# Tuning a minibinder against the RCK domain of APJL_0985

The target is the RCK C-terminal domain of APJL_0985, a putative transport protein from Actinobacillus pleuropneumoniae serotype 3. The binding site lies across its beta strands and their neighbouring loops, where a helical minibinder of 94 residues rests its first two helices.

Target sequence: QEFDNNQNQQKEGLDTLNVRLTNPNLGGLKLKEIPDFESHTVIYSRLKRNDQLIVPNVDTVLNVGDVLHLVGEKATLHKMQLILGE

Starting binder: SKKELKLNFQDAFTNFKQLIELANKSKEDSEFKLKLIKDEIKATFEIVKFNGGLSDDLVKEIEEILEKAKSIKELIEAAEKALNKFEEFLKSLQ

Predicted structure:
């Protein structure tokens, strides 16, 4: 109840989110090739793969199972979660 | 290698500049936003240190510059200063 209302009323403001790449259509793509990449202002600040952390860039190739740490506005993070997976 | 270290550091600073720009575009500054950005910057440079072999002295200097910043404007100035110090460090290795 209160949790759901907070999500709907707090669509603005910076936040972070960890998203595991589970969309199989995105495996093998570069970060810049993700659908809607240019339409959203989200920073992919870290990538975790096989217990290693790296700082990704626009040419970093994604693997299914990667965990991406995102920084951006809350509404934008939610949209990116729907594209990337969980 | 020196080339790989430079690329890793440049990725971190690109990320850092983008975080600052994002903070400038969002609503009014707050203590929460400043802390969030500082924490993200620190985490990024710790990854570069661990993976790229940055000296402890350089990392501590960057951390002190970031710690002293009390506003987003001061973080922008600190970021430019830290980038310049790293570029000078890379040249000294030649």
């Amino acid at each position: 109840q209160e949790f759901d209302n907070n999500q709907n009323q707090q669509k603005e403001g910076l936040d972070t989110l960890n998203v595991r790449l589970t969309n199989p259509n995105l495996g093998g793509l570069k970060l810049k090739e993700i659908p809607d990449f240019e339409s959203h202002t989200v920073i992919y600040s870290r990538l975790k793969r096989n217990d290693q952390l790296i700082v990704p860039n626009v040419d970093t190739v994604l693997n299914v199972g990667d965990v991406l740490h995102l920084v951006g506005e809350k509404a934008t993070l939610h949209k990116m979660q729907l594209i990337l997976g969980e | 290698s020196k080339k790989e270290l430079k690329l890793n550091f440049q990725d971190a600073f690109t990320n850092f500049k983008q975080l600052i720009e994002l903070a400038n575009k969002s609503k009014e500054d707050s203590e929460f936003k400043l802390k969030l950005i500082k924490d993200e910057i620190k985490a990024t440079f710790e990854i570069v240190k661990f993976n790229g072999g940055l000296s402890d002295d350089l990392v501590k200097e960057i951390e002190e510059i970031l710690e002293k910043a009390k506003s987003i404007k001061e973080l922008i100035e600190a970021a430019e200063k830290a980038l310049n110090k790293f570029e000078e460090f890379l040249k000294s290795l030649q």

At the start, binder L19 and L22 cover a hydrophobic patch made of target L14, I43 and V71. Binder E40 meets the polar target residues S45, R46 and H69, while binder I47 lies along target L53, I54 and V55.

All structures and binding effects here are computed predictions, and none has been measured. Each step makes substitutions in the parent sequence, meaning the best binder so far, and is compared with it.

## 1. What does K33->V + E40->M do?

The pair is predicted to weaken binding greatly. On binder helix 2, E40 forms hydrogen bonds to target S45 and H69 and a salt bridge to target R46. Methionine rests against target H69 and V71 but replaces none of those bonds, a likely source of the loss. Binder V33 also nearly loses touch with target L14.

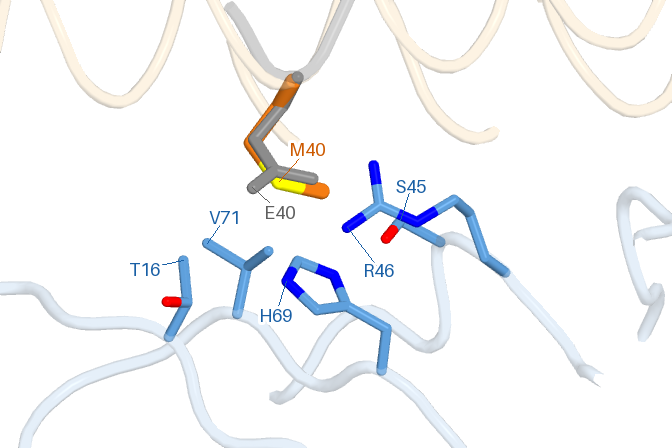
E40->M, with the old side chain in gray, the new one in orange, and target T16, S45, R46, H69 and V71 in blue. Only one of the repeated predictions is pictured each time, with dashes for its possible hydrogen bonds; the text goes by what most predictions agree on, which may be fewer bonds.

## 2. How does T44->I + N51->Q fare?

Predicted binding is about the same, so the parent sequence stays. Both helix 2 positions keep their roles: isoleucine lies against target V55 as threonine does, and glutamine preserves the amide's hydrogen bond to the backbone of target L53.

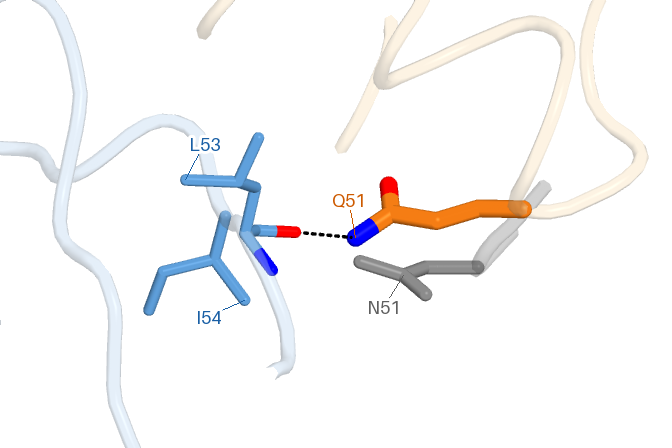
N51->Q beside target L53 and I54.

## 3. What happens with L36->Q + E40->Q?

These helix 2 substitutions are predicted to weaken binding sharply. The binder can no longer be placed reliably, so its new contacts are unknown. Plausibly it misses both the hydrophobic leucine over target L14, D15 and T16 and the negative charge facing target R46.

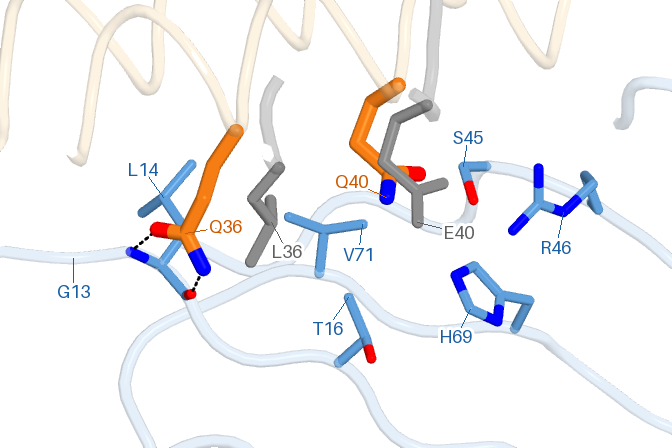
L36->Q + E40->Q with target L14, T16, S45, R46, H69 and V71.

## 4. What comes of Q18->N + L22->K?

Weaker binding is predicted. On binder helix 1, N18 still touches target I43. Lysine at 22 keeps target L14 and hydrogen bonds to the backbone of target T41, but gives up leucine's contacts with target I43 and V71. A charged side chain may be a poor trade for that hydrophobic cover.

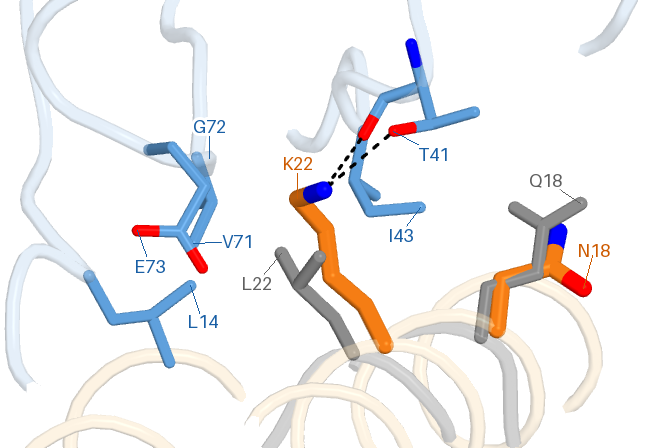
Q18->N + L22->K near target L14, T41, I43, V71 and G72.

## 5. Does Q18->R + A23->V change anything?

Predicted binding holds roughly level, and neither substitution is kept. Binder R18 adds a hydrogen bond to the backbone of target V42, V23 grazes target L14, and binder E28 reaches target G13 and L14. Losses elsewhere, including binder L19 against target V71, may offset these gains.

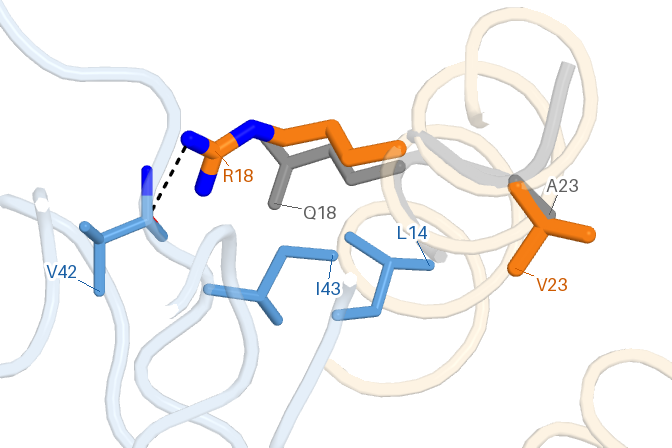
Q18->R + A23->V with target L14, V42 and I43.

## 6. What is the effect of L19->V + K33->I?

This step is predicted to weaken binding. Binder L19, on helix 1, spans target I43 and V71, whereas the shorter valine reaches only the former. Binder I33 still meets target L14, but binder T44 leaves target V55. Thinner hydrophobic packing is a reasonable explanation.

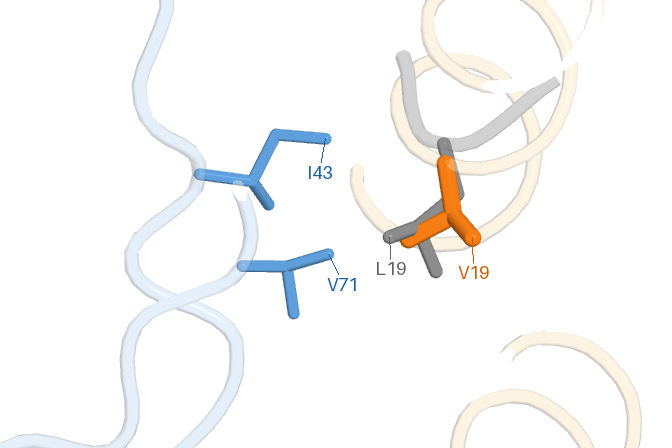
L19->V beside target I43 and V71.

## 7. Where does L22->S + I37->F lead?

It leads to weaker predicted binding. Small, polar serine keeps none of leucine's contacts with target L14, I43 and V71. On binder helix 2, F37 settles against target L14, which isoleucine only brushes, and binder N8 gains hydrogen bonds to target V55 and N57. These additions apparently fall short of making up the loss.

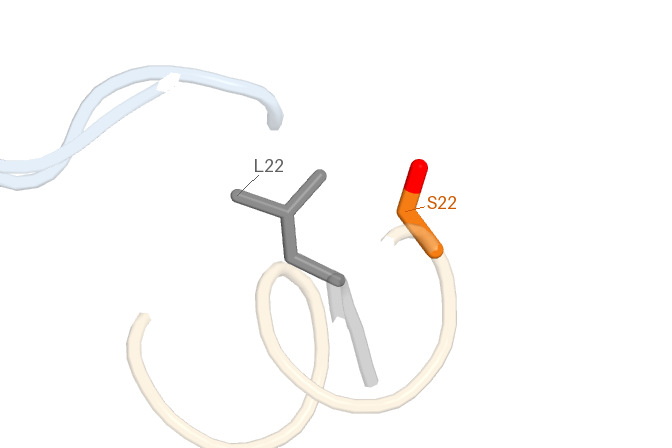
L22->S, with the old binder overlaid on the new pose and no target residue near enough to draw.

## 8. What does N15->I + E28->D do?

The pair is predicted to strengthen binding greatly, and the result becomes the parent sequence. On binder helix 1, position 15 trades a hydrogen bond to the backbone of target S45 for nonpolar packing against target I43 and S45. In the binder loop, where E28 has no lasting contact, the shorter D28 sits against target G13 and hydrogen bonds to the backbone of target L14.

Binder S26 also gains a hydrogen bond to target E73, and binder V48 meets target V55. Better burial and an anchored loop may both contribute, but their shares cannot be separated.

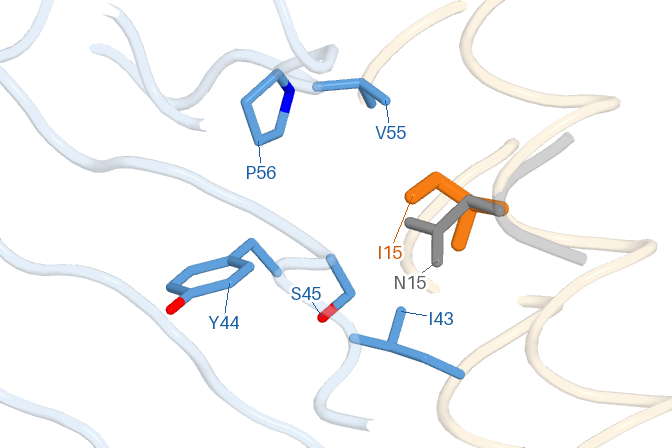
N15->I among target I43, Y44, S45, V55 and P56.

## 9. How does L22->F + D28->F fare?

A large weakening of binding is predicted. In the new parent sequence, binder L22 nestles among target L14, T41, I43, V71 and G72. Phenylalanine loses target T41 and V71, perhaps because its rigid ring fits poorly. Binder F28 has no side chain oxygen to bond with the target backbone and loses steady contact, while binder S26 also lets go.

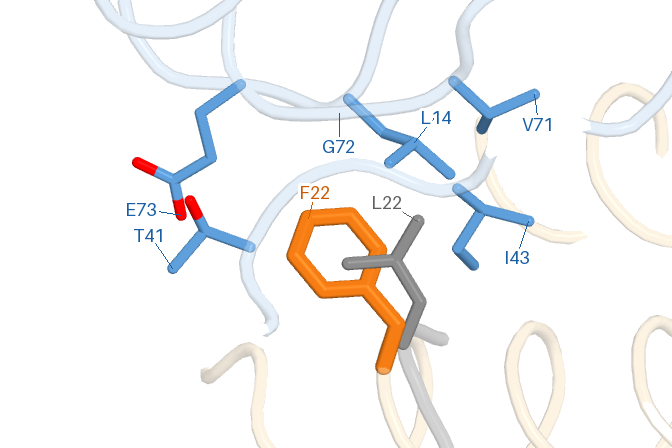
L22->F with target L14, T41, I43, V71 and G72.

## 10. What happens with I15->Q + I62->L?

Together they are predicted to weaken binding substantially. Binder Q15 restores the hydrogen bond to the backbone of target S45, yet binder E40 loses target T16 and binder V48 loses target V55. This suggests that a hydrophobic side chain at 15 is worth more than that bond, although position 62, off the interface on binder helix 3, could affect the fold.

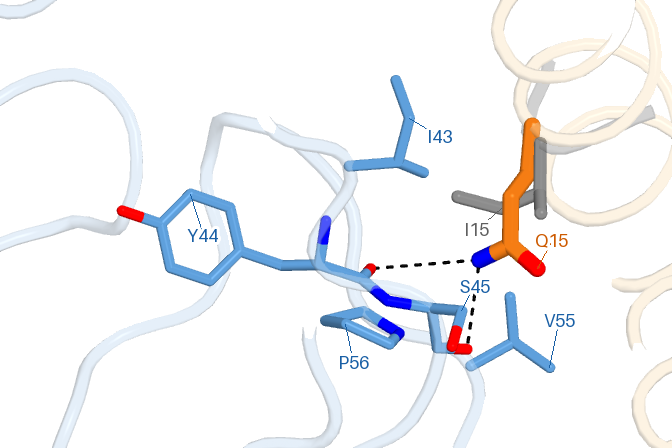
I15->Q near target I43, Y44, S45 and V55.

## 11. What comes of L22->W + D28->N?

Binding is predicted to be much weaker. Bulky tryptophan keeps target L14 and I43 but loses target T41, V71 and G72. Asparagine, aspartate's neutral counterpart, merely skims target E12 and drops the bond to the backbone of target L14. Binder S26 detaches too, as in step 9, so either substitution may be unseating the loop.

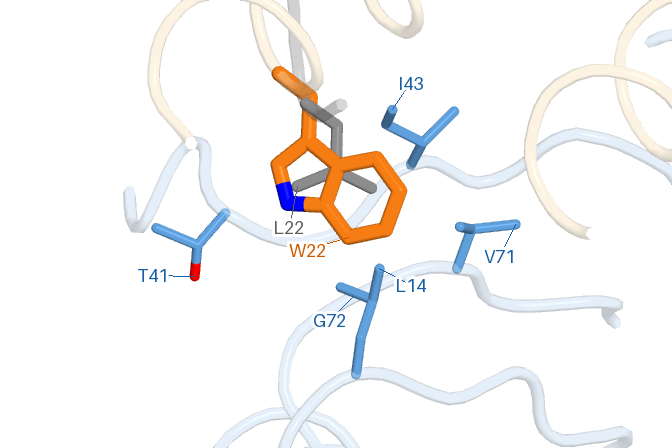
L22->W among target L14, T41, I43, V71 and G72.

## 12. Does I15->M + L22->V change anything?

The combination is predicted to weaken binding. Binder M15 has the same partners as isoleucine, target I43 and S45, but V22 falls short of target V71 and G72. The bond from binder S26 to target E73 also disappears. Both new residues are hydrophobic, so shape seems to matter as well.

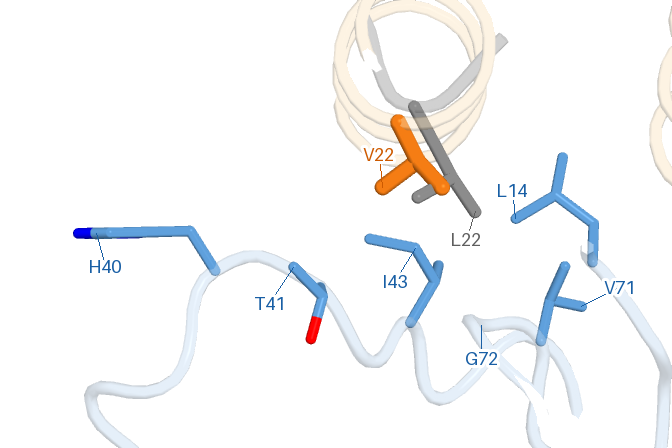
L22->V with target L14, T41, I43, V71 and G72.

## 13. What is the effect of A43->G + E63->I?

This step is predicted to strengthen binding, and both substitutions join the parent sequence. Binder A43, on helix 2, only grazes target R46, and glycine makes no lasting contact. Position 63, on binder helix 3, is off the interface before and after. The contacts do not explain the gain.

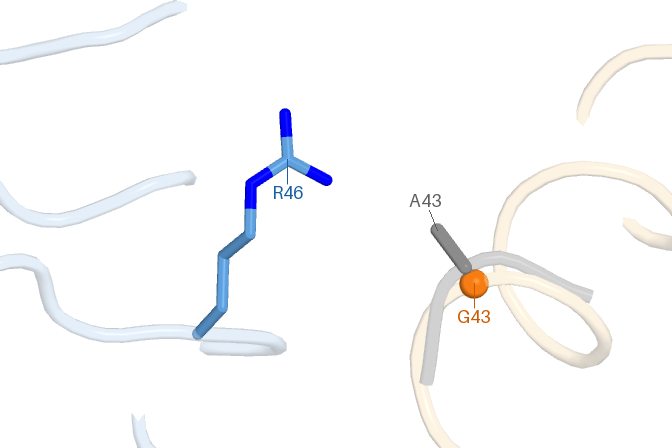
A43->G beside target R46.

## 14. Where does I47->V + V48->A lead?

Shortening these helix 2 neighbours is predicted to weaken binding. Binder V47 retains target R46, L53, I54 and V55, whereas A48 hardly reaches target V55. The lost packing at 48 is the more visible change, though both side chains give up nonpolar surface.

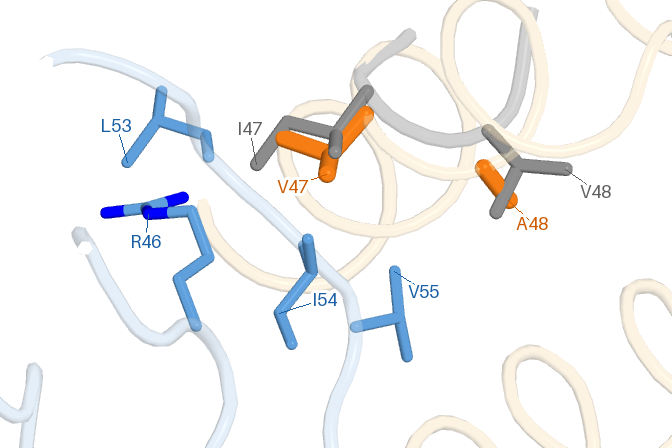
I47->V + V48->A with target R46, L53, I54 and V55.

## 15. What does Q18->N + K33->L do?

It is predicted to weaken binding severely. Binder N18 still touches target I43 and L33 still touches target L14, so the direct contacts explain little. Elsewhere, binder S26 leaves target L14 and E73, and binder L22 leaves target G72, which may reflect a shift around the loop.

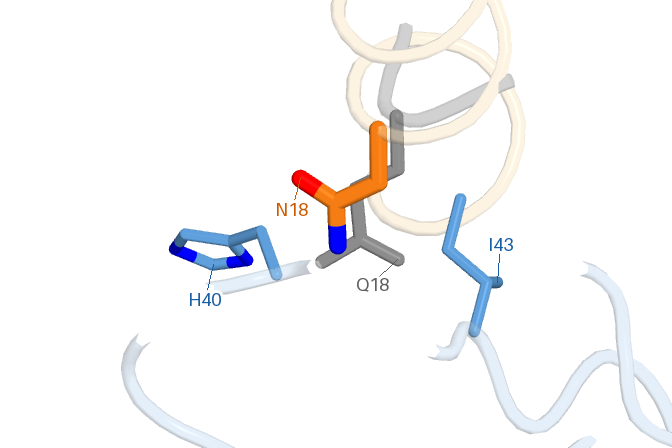
Q18->N near target H40 and I43.

## 16. How does Q18->N + I47->V fare?

Predicted binding is essentially unchanged, and the parent sequence stands. Both shorter side chains keep their partners. Binder T44 and V48 leave target V55, while T44 gains a hydrogen bond to the backbone of target S45. Tolerance of this pair casts suspicion on L22->K, V48->A and K33->L in steps 4, 14 and 15, although effects need not simply add.

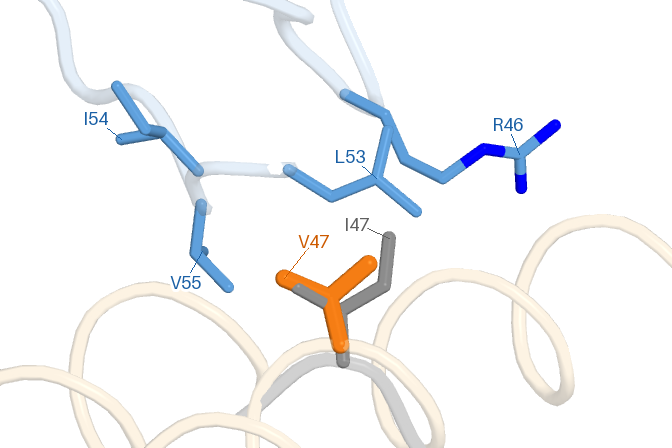
I47->V alongside target R46, L53, I54 and V55.

## 17. What happens with L7->D + D11->N?

Far weaker binding is predicted. On binder helix 1, N11 keeps the hydrogen bond to target N57, adds one to the backbone of target V55, and lies against target P56. Binder L22 and V48 lose some packing, but the contacts hardly account for so large a drop. Binder D7 has no steady target partner, and replacing leucine with a charge there might disturb the fold.

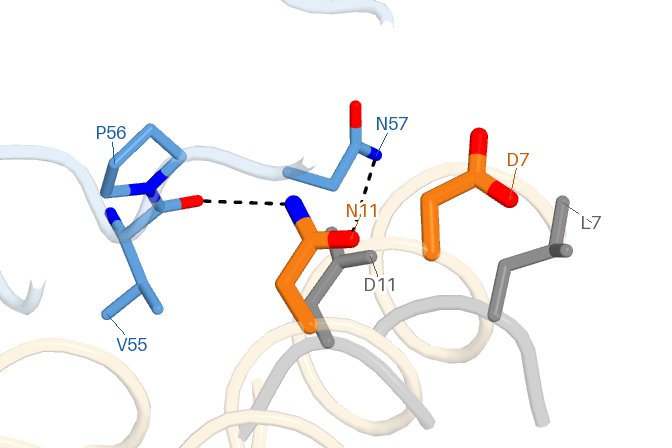
L7->D + D11->N with target V55, P56 and N57.

## 18. What comes of L66->F + N84->K?

Little change in binding is predicted, so neither is carried forward. These positions, on binder helices 3 and 4, stay off the interface. The contacts differ only in that binder T44 moves from target V55 to target S45.

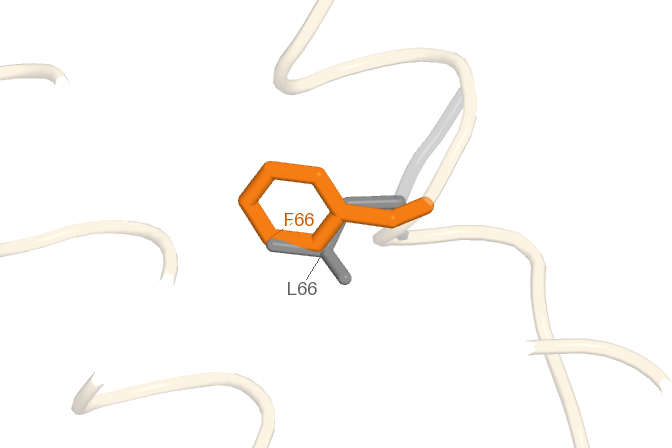
L66->F, with no target residue close enough to show.

## 19. What is the effect of Q18->E + D28->Q?

The substitutions are predicted to weaken binding. Binder E18 keeps target I43, and Q28 keeps target G13 and the bond to the backbone of target L14. However, binder L36 loses target D15 and T16, and binder L22 loses target G72. The longer loop side chain may hold its bond at the expense of nearby packing, or the relocated negative charge may matter.

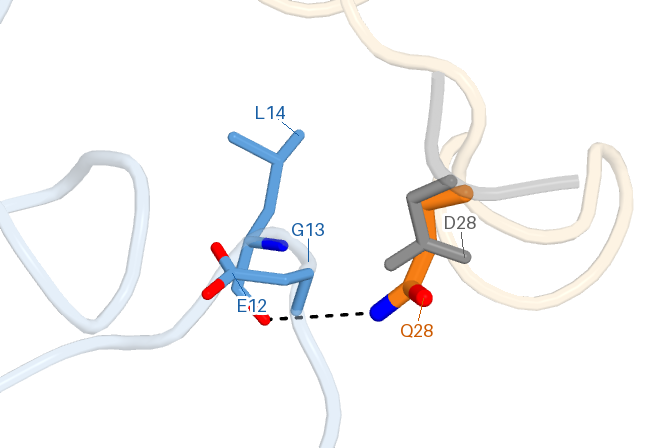
D28->Q beside target E12, G13 and L14.

## Which design comes out ahead?

The best is the parent sequence from step 13, carrying N15->I + E28->D + A43->G + E63->I. It is predicted to bind far more strongly than the starting binder, and its interface is modelled with confidence.

Final binder: SKKELKLNFQDAFTIFKQLIELANKSKDDSEFKLKLIKDEIKGTFEIVKFNGGLSDDLVKEIIEILEKAKSIKELIEAAEKALNKFEEFLKSLQ

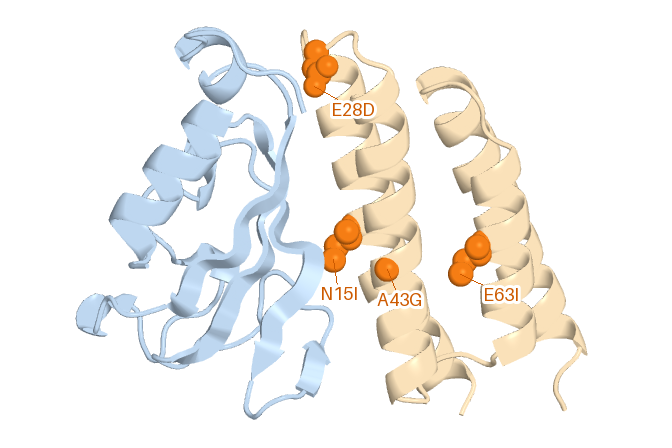
The final complex, with the target in pale blue, the binder in pale orange and the side chains that differ from the start as orange spheres.

## What does this target want from a binder?

Because the substitutions come in pairs, preferences at single positions are inferences. The predictions favor glutamate at binder position 40, facing target S45, R46 and H69, with branched hydrophobic side chains around it. Isoleucine at 15 lies over target S45, and leucines at 19, 22 and 36 cover the patch of target L14, I43 and V71. Isoleucine or valine at 47 and valine at 48 suit the strand leading to target V55.

At the edges, the favored design uses short polar side chains: binder D28 for the backbone of target L14, S26 for target E73, and D11 for target N57. Either asparagine or glutamine at 51 can serve the backbone of target L53. The predictions also favor keeping binder K33, and adopting G43 with I63, for reasons the contacts leave unclear.

They argue against removing the charge at binder position 40, making 15 or 36 polar, shortening 19 or 48, and replacing L22 with a smaller, aromatic or charged residue. An extra hydrogen bond is no guarantee of stronger predicted binding, especially when hydrophobic packing is lost along the way.